# Nanobody substitutions against SpoVG

The target is the bacterial putative septation protein SpoVG.

Target sequence: MEVTEVRVFTVEEEKLKAYVTIIFDDCFVIRDLKVINGKTGLFVAMPSRKRKDGRFKDLAHPLDNETRKRIEDKVIEEYNKEILRKEVHNVKTDR

Starting nanobody, numbered sequentially along the chain: EVQLVESGGGLVQPGGSLRLSCAASGFTFGGRLQIGWVRRAPGKGEELVAYIMISSGSTWYADSVKGRFTISADISKNTAYLQMNSLRVEDTAVYYCARVGSISPSDVGRVYWGQGTLVTVSS

Folding the sequences together gives this model.
Amino acid sequence: MEVTEVRVFTVEEEKLKAYVTIIFDDCFVIRDLKVINGKTGLFVAMPSRKRKDGRFKDLAHPLDNETRKRIEDKVIEEYNKEILRKEVHNVKTDR
Amino acid sequence: EVQLVESGGGLVQPGGSLRLSCAASGFTFGGRLQIGWVRRAPGKGEELVAYIMISSGSTWYADSVKGRFTISADISKNTAYLQMNSLRVEDTAVYYCARVGSISPSDVGRVYWGQGTLVTVSS
């Protein structure tokens, strides 16, 4: 099961940095992942719902740490590429 | 504090090769930092050429350079490289190194730029 596409929509907030959609094997999509600026840096939050007790439960998530790291690395890679791409466009418009 | 210094630019004939270097100071390569190369040609806008995620070695290339350029990093030397092969006249540009990613929450979303190195591909 391979990540075949990552779509990143960046936002200008201190903690929430982006909304993310991932596509596996060109045939399965997971929406509503987020790039979050946490205490020790960026991490990827899985799509979740709020429970009655106020806690969040993931609707989709990796089953092991190796898979979580692979997904996070690909998502953060695409986020950083999008940040650089936007910076390149902004430099053009600033001139 | 944070500095990126490019080198290795110059004049080369079409079909030739050059290797650009990006030496970093004021921070150490590691974590989820990414190094990118951006080029600016005369009379054209900027183009993201390639980048590498330092910790994993994952790379990305623009279609215009895929198969001809290779980005790499040497963590021990705190330096990233862009190997440019089969150079074409349209590759003529000033090449900038950029750091994306953070070592702290205050750096998130910030891009650090070098001063650029000129590559001229001409007969």

All structures and binding outcomes described here are computed by a model, and none is measured.

## Trial 1: Val100Thr

Val100Thr, in the binder's CDR3, leaves the predicted stability of the complex about the same. Valine rests against the target's Asn80, Ile83 and Leu84, and threonine keeps Asn80 and Leu84 but loses Ile83. The two side chains share a compact, branched shape, which may be why the added hydroxyl is tolerated. The starting design remains the incumbent.

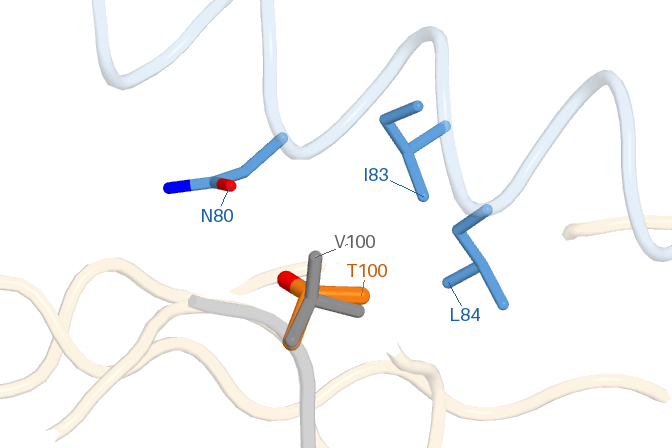
Val100Thr is shown with the old side chain in gray, the new one in orange, and target residues Asn80, Ile83 and Leu84 in blue. Here and below, any dashes link polar atoms that lie close in one sampled model; the text counts only contacts that most of the models share.

## Trial 2: Arg32Leu + Gln34Ser + Met53Lys

Arg32Leu + Gln34Ser in CDR1, together with Met53Lys in CDR2, is predicted to stabilize the complex. Leu32 has no steady contact, giving up arginine's salt bridges to the target's Glu72 and Asp73 and its hydrogen bond to the Leu42 backbone. Ser34 only grazes target Asn80, where glutamine packs, and Lys53, like methionine, hardly reaches the target.

Elsewhere, binder Tyr51 gains a hydrogen bond to target Asn80 and contact with Leu84, while binder Leu48 reaches target Arg85. A better fit of these neighbors may outweigh the losses, but no single substitution can be credited. All three carry forward in the new incumbent.

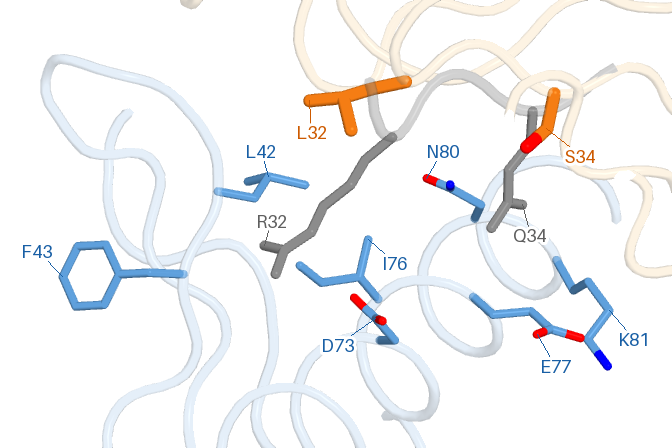
Arg32Leu and Gln34Ser are shown with target residues including Leu42, Asp73, Ile76 and Asn80.

## Trial 3: Ser34Thr + Pro105Gly + Val108Pro

With Ser34Thr + Pro105Gly + Val108Pro, the nanobody is far less likely to bind, by the model. In the incumbent's CDR3, the Pro105 backbone hydrogen-bonds to target Asn37, and Val108 lies against target Lys17, Asn37 and Leu42. The variant cannot be placed reliably, so its contacts are unknown. Removing one proline and adding another could reshape the loop, though the extra bulk at binder position 34 may also matter.

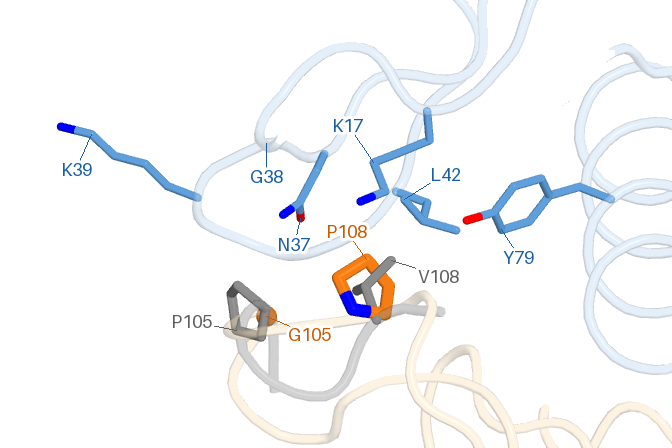
Val108Pro and Pro105Gly appear near target Lys17, Asn37, Lys39 and Leu42.

## Trial 4: Pro105Ser

Pro105Ser makes little difference to predicted binding, and the incumbent stays. Serine preserves the hydrogen bond to target Asn37. That bond comes from the binder's backbone, which suggests that the proline ring itself is dispensable.

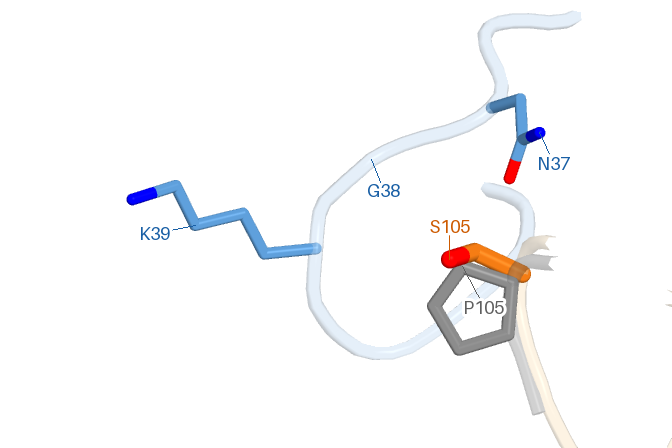
Pro105Ser is drawn beside target Asn37, Gly38 and Lys39.

## Trial 5: Lys53Phe

Lys53Phe is predicted to stabilize the complex. Where lysine only brushes target Asp73, phenylalanine lies across Asp73, Ile76 and Glu77 on the target helix. Its ring probably covers the isoleucine and the nonpolar stems of the acidic side chains, so even an acidic patch can suit a hydrophobic partner.

CDR1 also engages: Leu32 meets target Ile76, and both the Leu32 backbone and Ser34 hydrogen-bond to target Asn80. Binder Tyr51 loses its own bond to Asn80, and binder Leu48 loses contact with target Lys81 and Arg85. This variant becomes the incumbent.

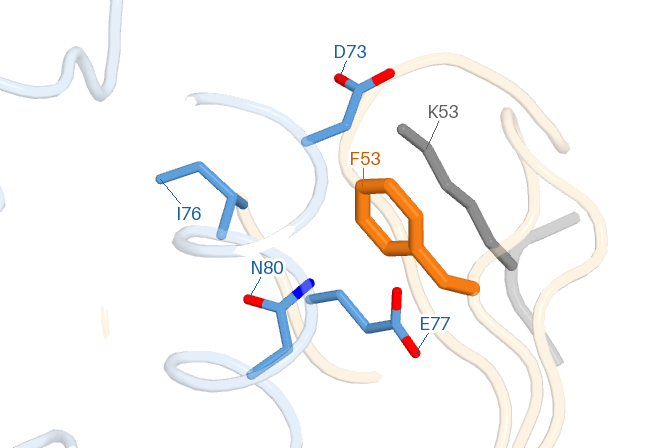
Lys53Phe is shown with target Asp73, Ile76, Glu77 and Asn80.

## Trial 6: Ser56Tyr + Ser58Arg + Pro105Leu

The model expects Ser56Tyr + Ser58Arg + Pro105Leu to destabilize the complex. In CDR2, Tyr56 gains a hydrogen bond to target Asp73. Arg58 replaces serine's hydrogen bond to target Glu77 with a salt bridge, but also brings its positive charge close to target Lys74. In CDR3, Leu105 touches target Lys39 and Gly41 and loses the bond to Asn37. Binder Phe53 also slips off target Ile76. The repulsion and lost contacts may outweigh the new polar bonds, although their shares cannot be separated here.

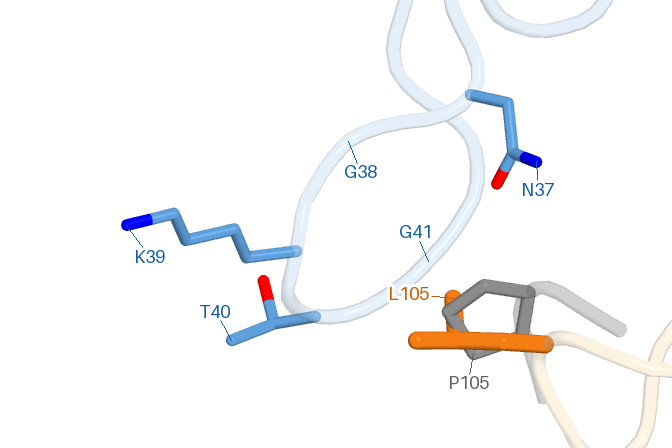
Pro105Leu is drawn with the target segment from Asn37 to Gly41.

## Trial 7: Pro105Leu

Pro105Leu alone makes binding less likely, by the model. The backbone hydrogen bond to target Asn37 disappears, and leucine only skims that residue and the adjoining loop. Since serine keeps the bond, the likely problem is leucine's bulk displacing the backbone. The incumbent keeps Pro105.

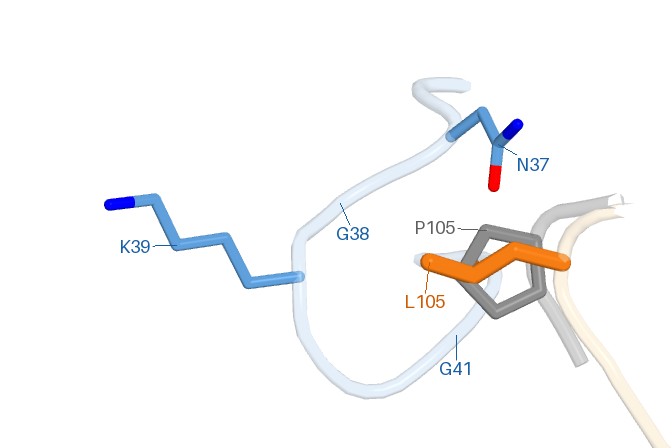
Pro105Leu appears beside target Asn37, Gly38, Lys39 and Gly41.

## Trial 8: Ser34Asn

Ser34Asn is predicted to destabilize the complex greatly. Both side chains touch and hydrogen-bond to target Asn80, and binder Val100 even gains contact with target Leu84, so the contacts do not explain the result. The larger amide may simply fit poorly in a tight space. Ser34 stays.

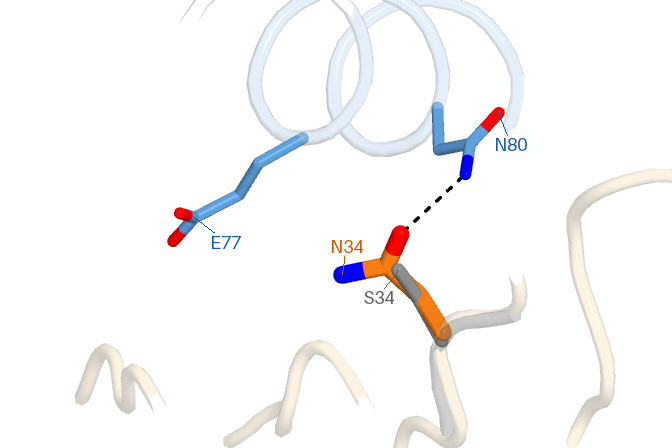
Ser34Asn is shown with target Glu77 and Asn80.

## Trial 9: Phe53Arg

Phe53Arg leaves the nanobody far less likely to bind, by the model. It removes the ring that covers target Asp73, Ile76 and Glu77, and no dependable arrangement of the complex emerges. Lysine also ranks below phenylalanine here, so this patch appears to reward nonpolar packing more than an opposite charge. The incumbent is unchanged.

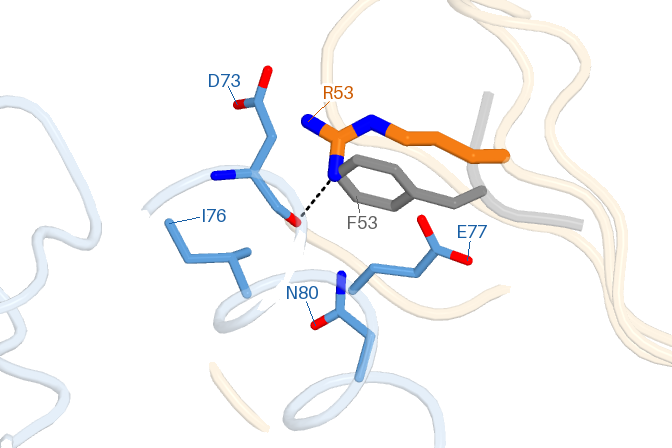
Phe53Arg is drawn with target Asp73, Ile76, Glu77 and Asn80.

## Trial 10: Val100Asn

A less stable complex is predicted for Val100Asn. Asparagine adds a hydrogen bond to the backbone of target Asn80 but loses valine's contact with Ile83, and binder Tyr51 stops packing against target Glu77. Threonine loses Ile83 at no evident cost in trial 1, so asparagine's different shape or the cost of burying its amide is a likelier cause. Valine is retained.

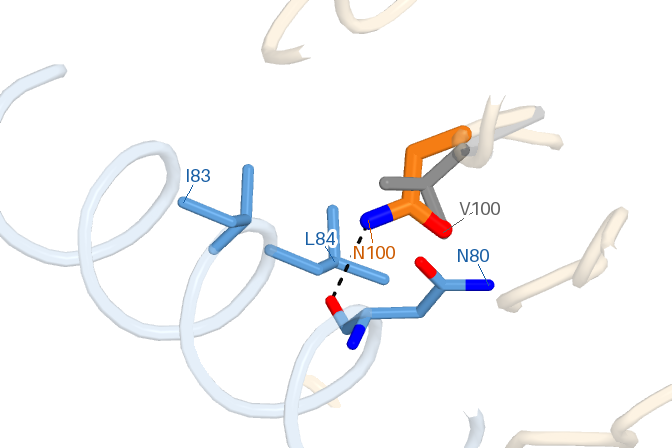
Val100Asn appears with target Asn80, Ile83 and Leu84.

## Trial 11: Leu32His + Leu33Thr + Phe53Leu

Leu32His + Leu33Thr + Phe53Leu is predicted to destabilize the complex severely. In CDR1, His32 keeps leucine's contacts with target Ile76 and Asn80, while Thr33 loses a marginal contact with Asn80. Leu53 reaches only target Glu77, no longer Asp73 or Ile76, and binder Tyr51 loses its hydrogen bond to the target's Lys81 backbone. The smaller footprint at position 53 is a plausible contributor, but the CDR1 substitutions may share the cost. None carries forward.

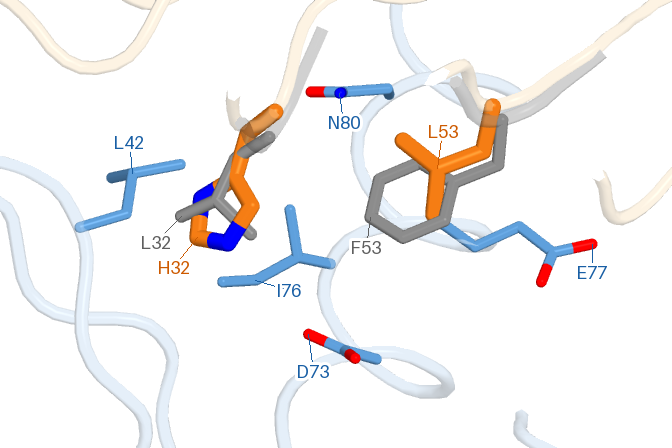
Leu32His and Phe53Leu are shown with target Leu42, Asp73, Ile76, Glu77 and Asn80.

## Trial 12: Leu32Thr + Gly101Asn + Pro105Thr

By the model, binding is less likely with Leu32Thr + Gly101Asn + Pro105Thr. Each new residue adds contact: Thr32 with target Leu42, Asn101 in CDR3 through a hydrogen bond to target Asn80, and Thr105 by packing against target Asn37. Binder Tyr51 again loses its bond to the target's Lys81 backbone, but otherwise the contacts offer little explanation. The incumbent stands.

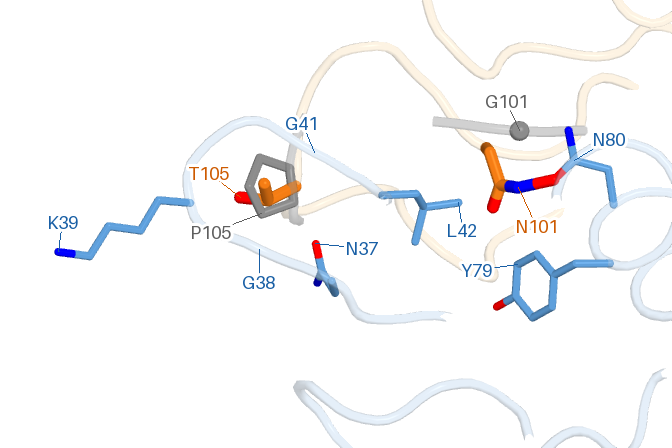
Pro105Thr and Gly101Asn are drawn with target residues including Asn37, Leu42, Tyr79 and Asn80.

## Trial 13: Tyr51Thr + Ala98Phe + Val111Ser

Tyr51Thr + Ala98Phe + Val111Ser is expected to destabilize the complex. In CDR2, Tyr51 hydrogen-bonds to the target backbone at Glu77 and Lys81 and lies against both residues and Asn80, whereas threonine scarcely reaches Lys81. In CDR3, Phe98 gains packing against target Leu84, and Ser111 trades packing against target Glu87 for a hydrogen bond. Binder Ser55 adds bonds to target Lys69 and Asp73, while framework Val38 loses target Val88. Losing the tyrosine may outweigh the gains, although that substitution is not tested alone. The set is dropped.

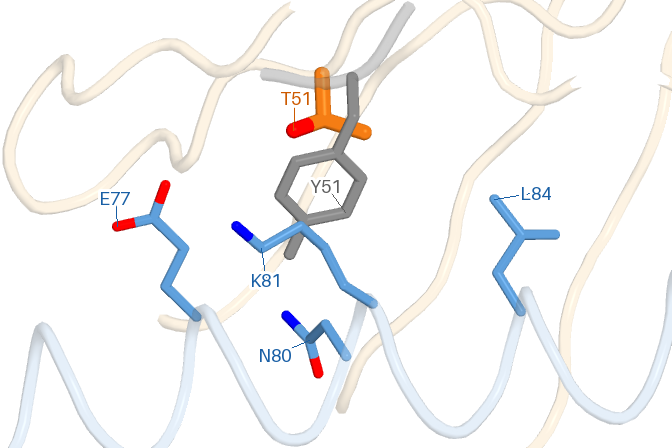
Tyr51Thr appears with target Glu77, Asn80, Lys81 and Leu84.

## Trial 14: Val111Arg

Val111Arg makes the nanobody much less likely to bind, by the model. Arginine keeps valine's contact with target Glu87 without forming a salt bridge, and it touches target Leu84 and hydrogen-bonds to its backbone. However, framework Trp113 loses both of those target residues, and binder Tyr51 loses its bond to target Lys81. The long side chain seems to crowd out the neighboring tryptophan. The incumbent keeps Val111.

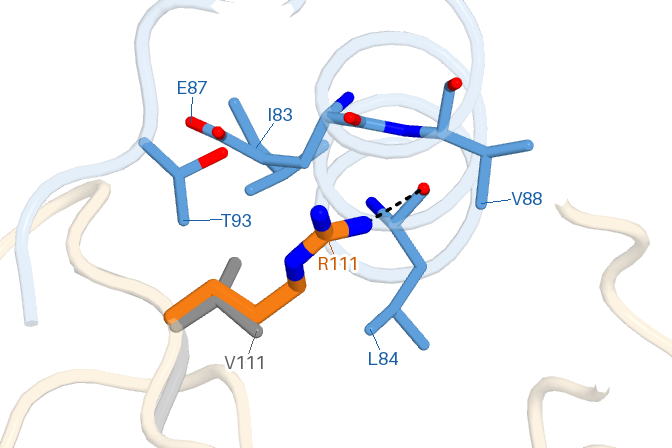
Val111Arg is shown with target Ile83, Leu84, Glu87, Val88 and Thr93.

## Trial 15: Leu32Tyr

Predicted stability is essentially unchanged by Leu32Tyr. Like leucine, tyrosine rests on target Ile76 and hydrogen-bonds through its backbone to target Asn80, so the ring seems to add little. A salt bridge appears between framework Glu46 and target Arg95 without a net benefit, and the incumbent stays.

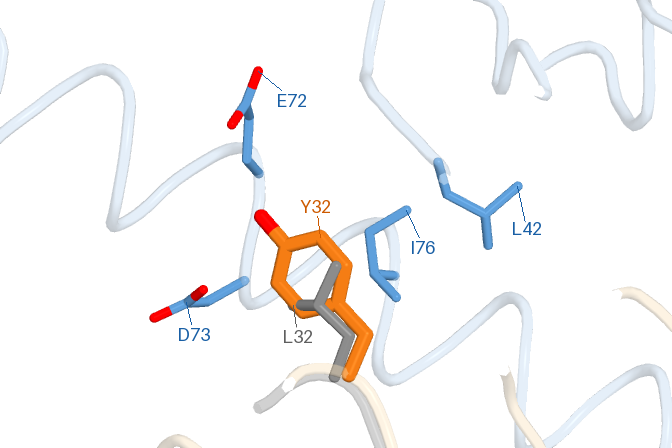
Leu32Tyr is drawn with target Leu42, Glu72, Asp73 and Ile76.

## Trial 16: Leu32Arg

Leu32Arg, which restores the starting residue, is predicted to stabilize the complex. Arginine keeps the contacts with target Ile76 and Asn80, and adds salt bridges to Glu72 and Asp73 and a hydrogen bond to the Leu42 backbone. Its aliphatic stem apparently does leucine's job while its charged tip reaches the acidic pair. This suggests that the gain in trial 2 comes despite the loss of arginine, though the backgrounds differ. The variant becomes the incumbent.

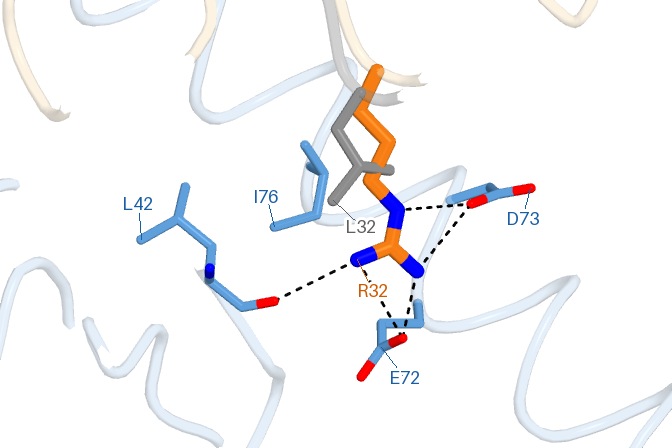
Leu32Arg is shown with target Leu42, Glu72, Asp73 and Ile76.

## Trial 17: Val100Leu

The model predicts that Val100Leu strongly destabilizes the complex. Leucine keeps contact with target Asn80 but shifts from Ile83 to Leu84, which framework Val38 now also touches. The tolerated threonine has the same partners, so the contacts alone do not explain the drop. Leucine is longer and lacks the branch next to the backbone that valine and threonine share, which points to shape. Val100 stays.

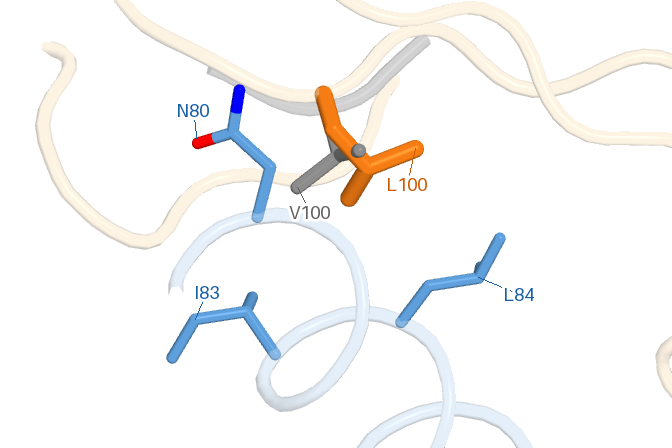
Val100Leu appears with target Asn80, Ile83 and Leu84.

## The resulting design: Gln34Ser + Met53Phe

The best design overall is the incumbent from trial 16. With Arg32 restored, it differs from the start only by Gln34Ser + Met53Phe. By the model it is far more likely to bind than the starting nanobody, and confidence in its predicted interface is moderate.

Final sequence: EVQLVESGGGLVQPGGSLRLSCAASGFTFGGRLSIGWVRRAPGKGEELVAYIFISSGSTWYADSVKGRFTISADISKNTAYLQMNSLRVEDTAVYYCARVGSISPSDVGRVYWGQGTLVTVSS

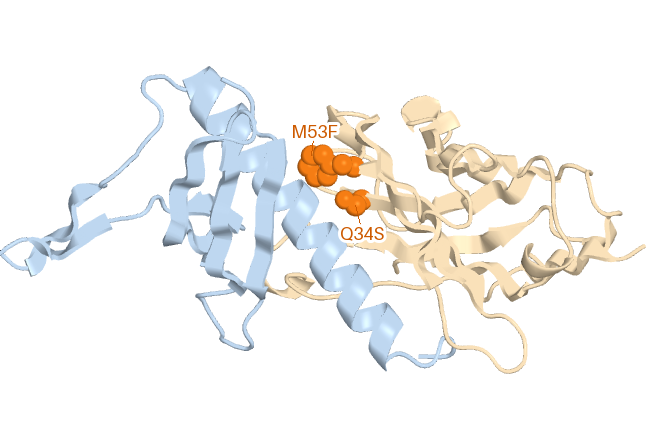
The whole final complex shows the target in pale blue and the binder in pale orange, with the side chains of Gln34Ser + Met53Phe as orange spheres.

## What SpoVG wants from a binder

The predictions favor a binder that follows the target's helical surface from Glu72 to Val88. At the acidic end, they favor arginine at binder position 32, pairing with target Glu72 and Asp73, and phenylalanine at 53, covering target Asp73, Ile76 and Glu77. Single substitutions support both choices.

Around target Asn80, the model prefers compact binder residues: a hydrogen-bonding serine at 34 and valine at 100, where threonine is tolerated in the starting design. Binder Tyr51 bonds to the helix backbone, with Ser58 meeting target Glu77 and Trp60 meeting target Lys81. Further along, the binder's nonpolar Val38, Leu48, Val111 and Trp113 cover target Leu84, Glu87 and Val88. Beside the helix, proline or serine at binder position 105 preserves the backbone bond to target Asn37, and binder Val108 sits against target Lys17, Asn37 and Leu42. Support for Tyr51, Ser58, Trp60, Val108 and the framework residues comes only from modelled contacts or combined substitutions.

The predictions disfavor arginine at binder positions 53 and 111, asparagine at 34 and 100, and leucine at 100 and 105. A nearby acidic residue is not enough reason to add a positive charge, and a new hydrogen bond seldom helps in these models when it disturbs packing already in place.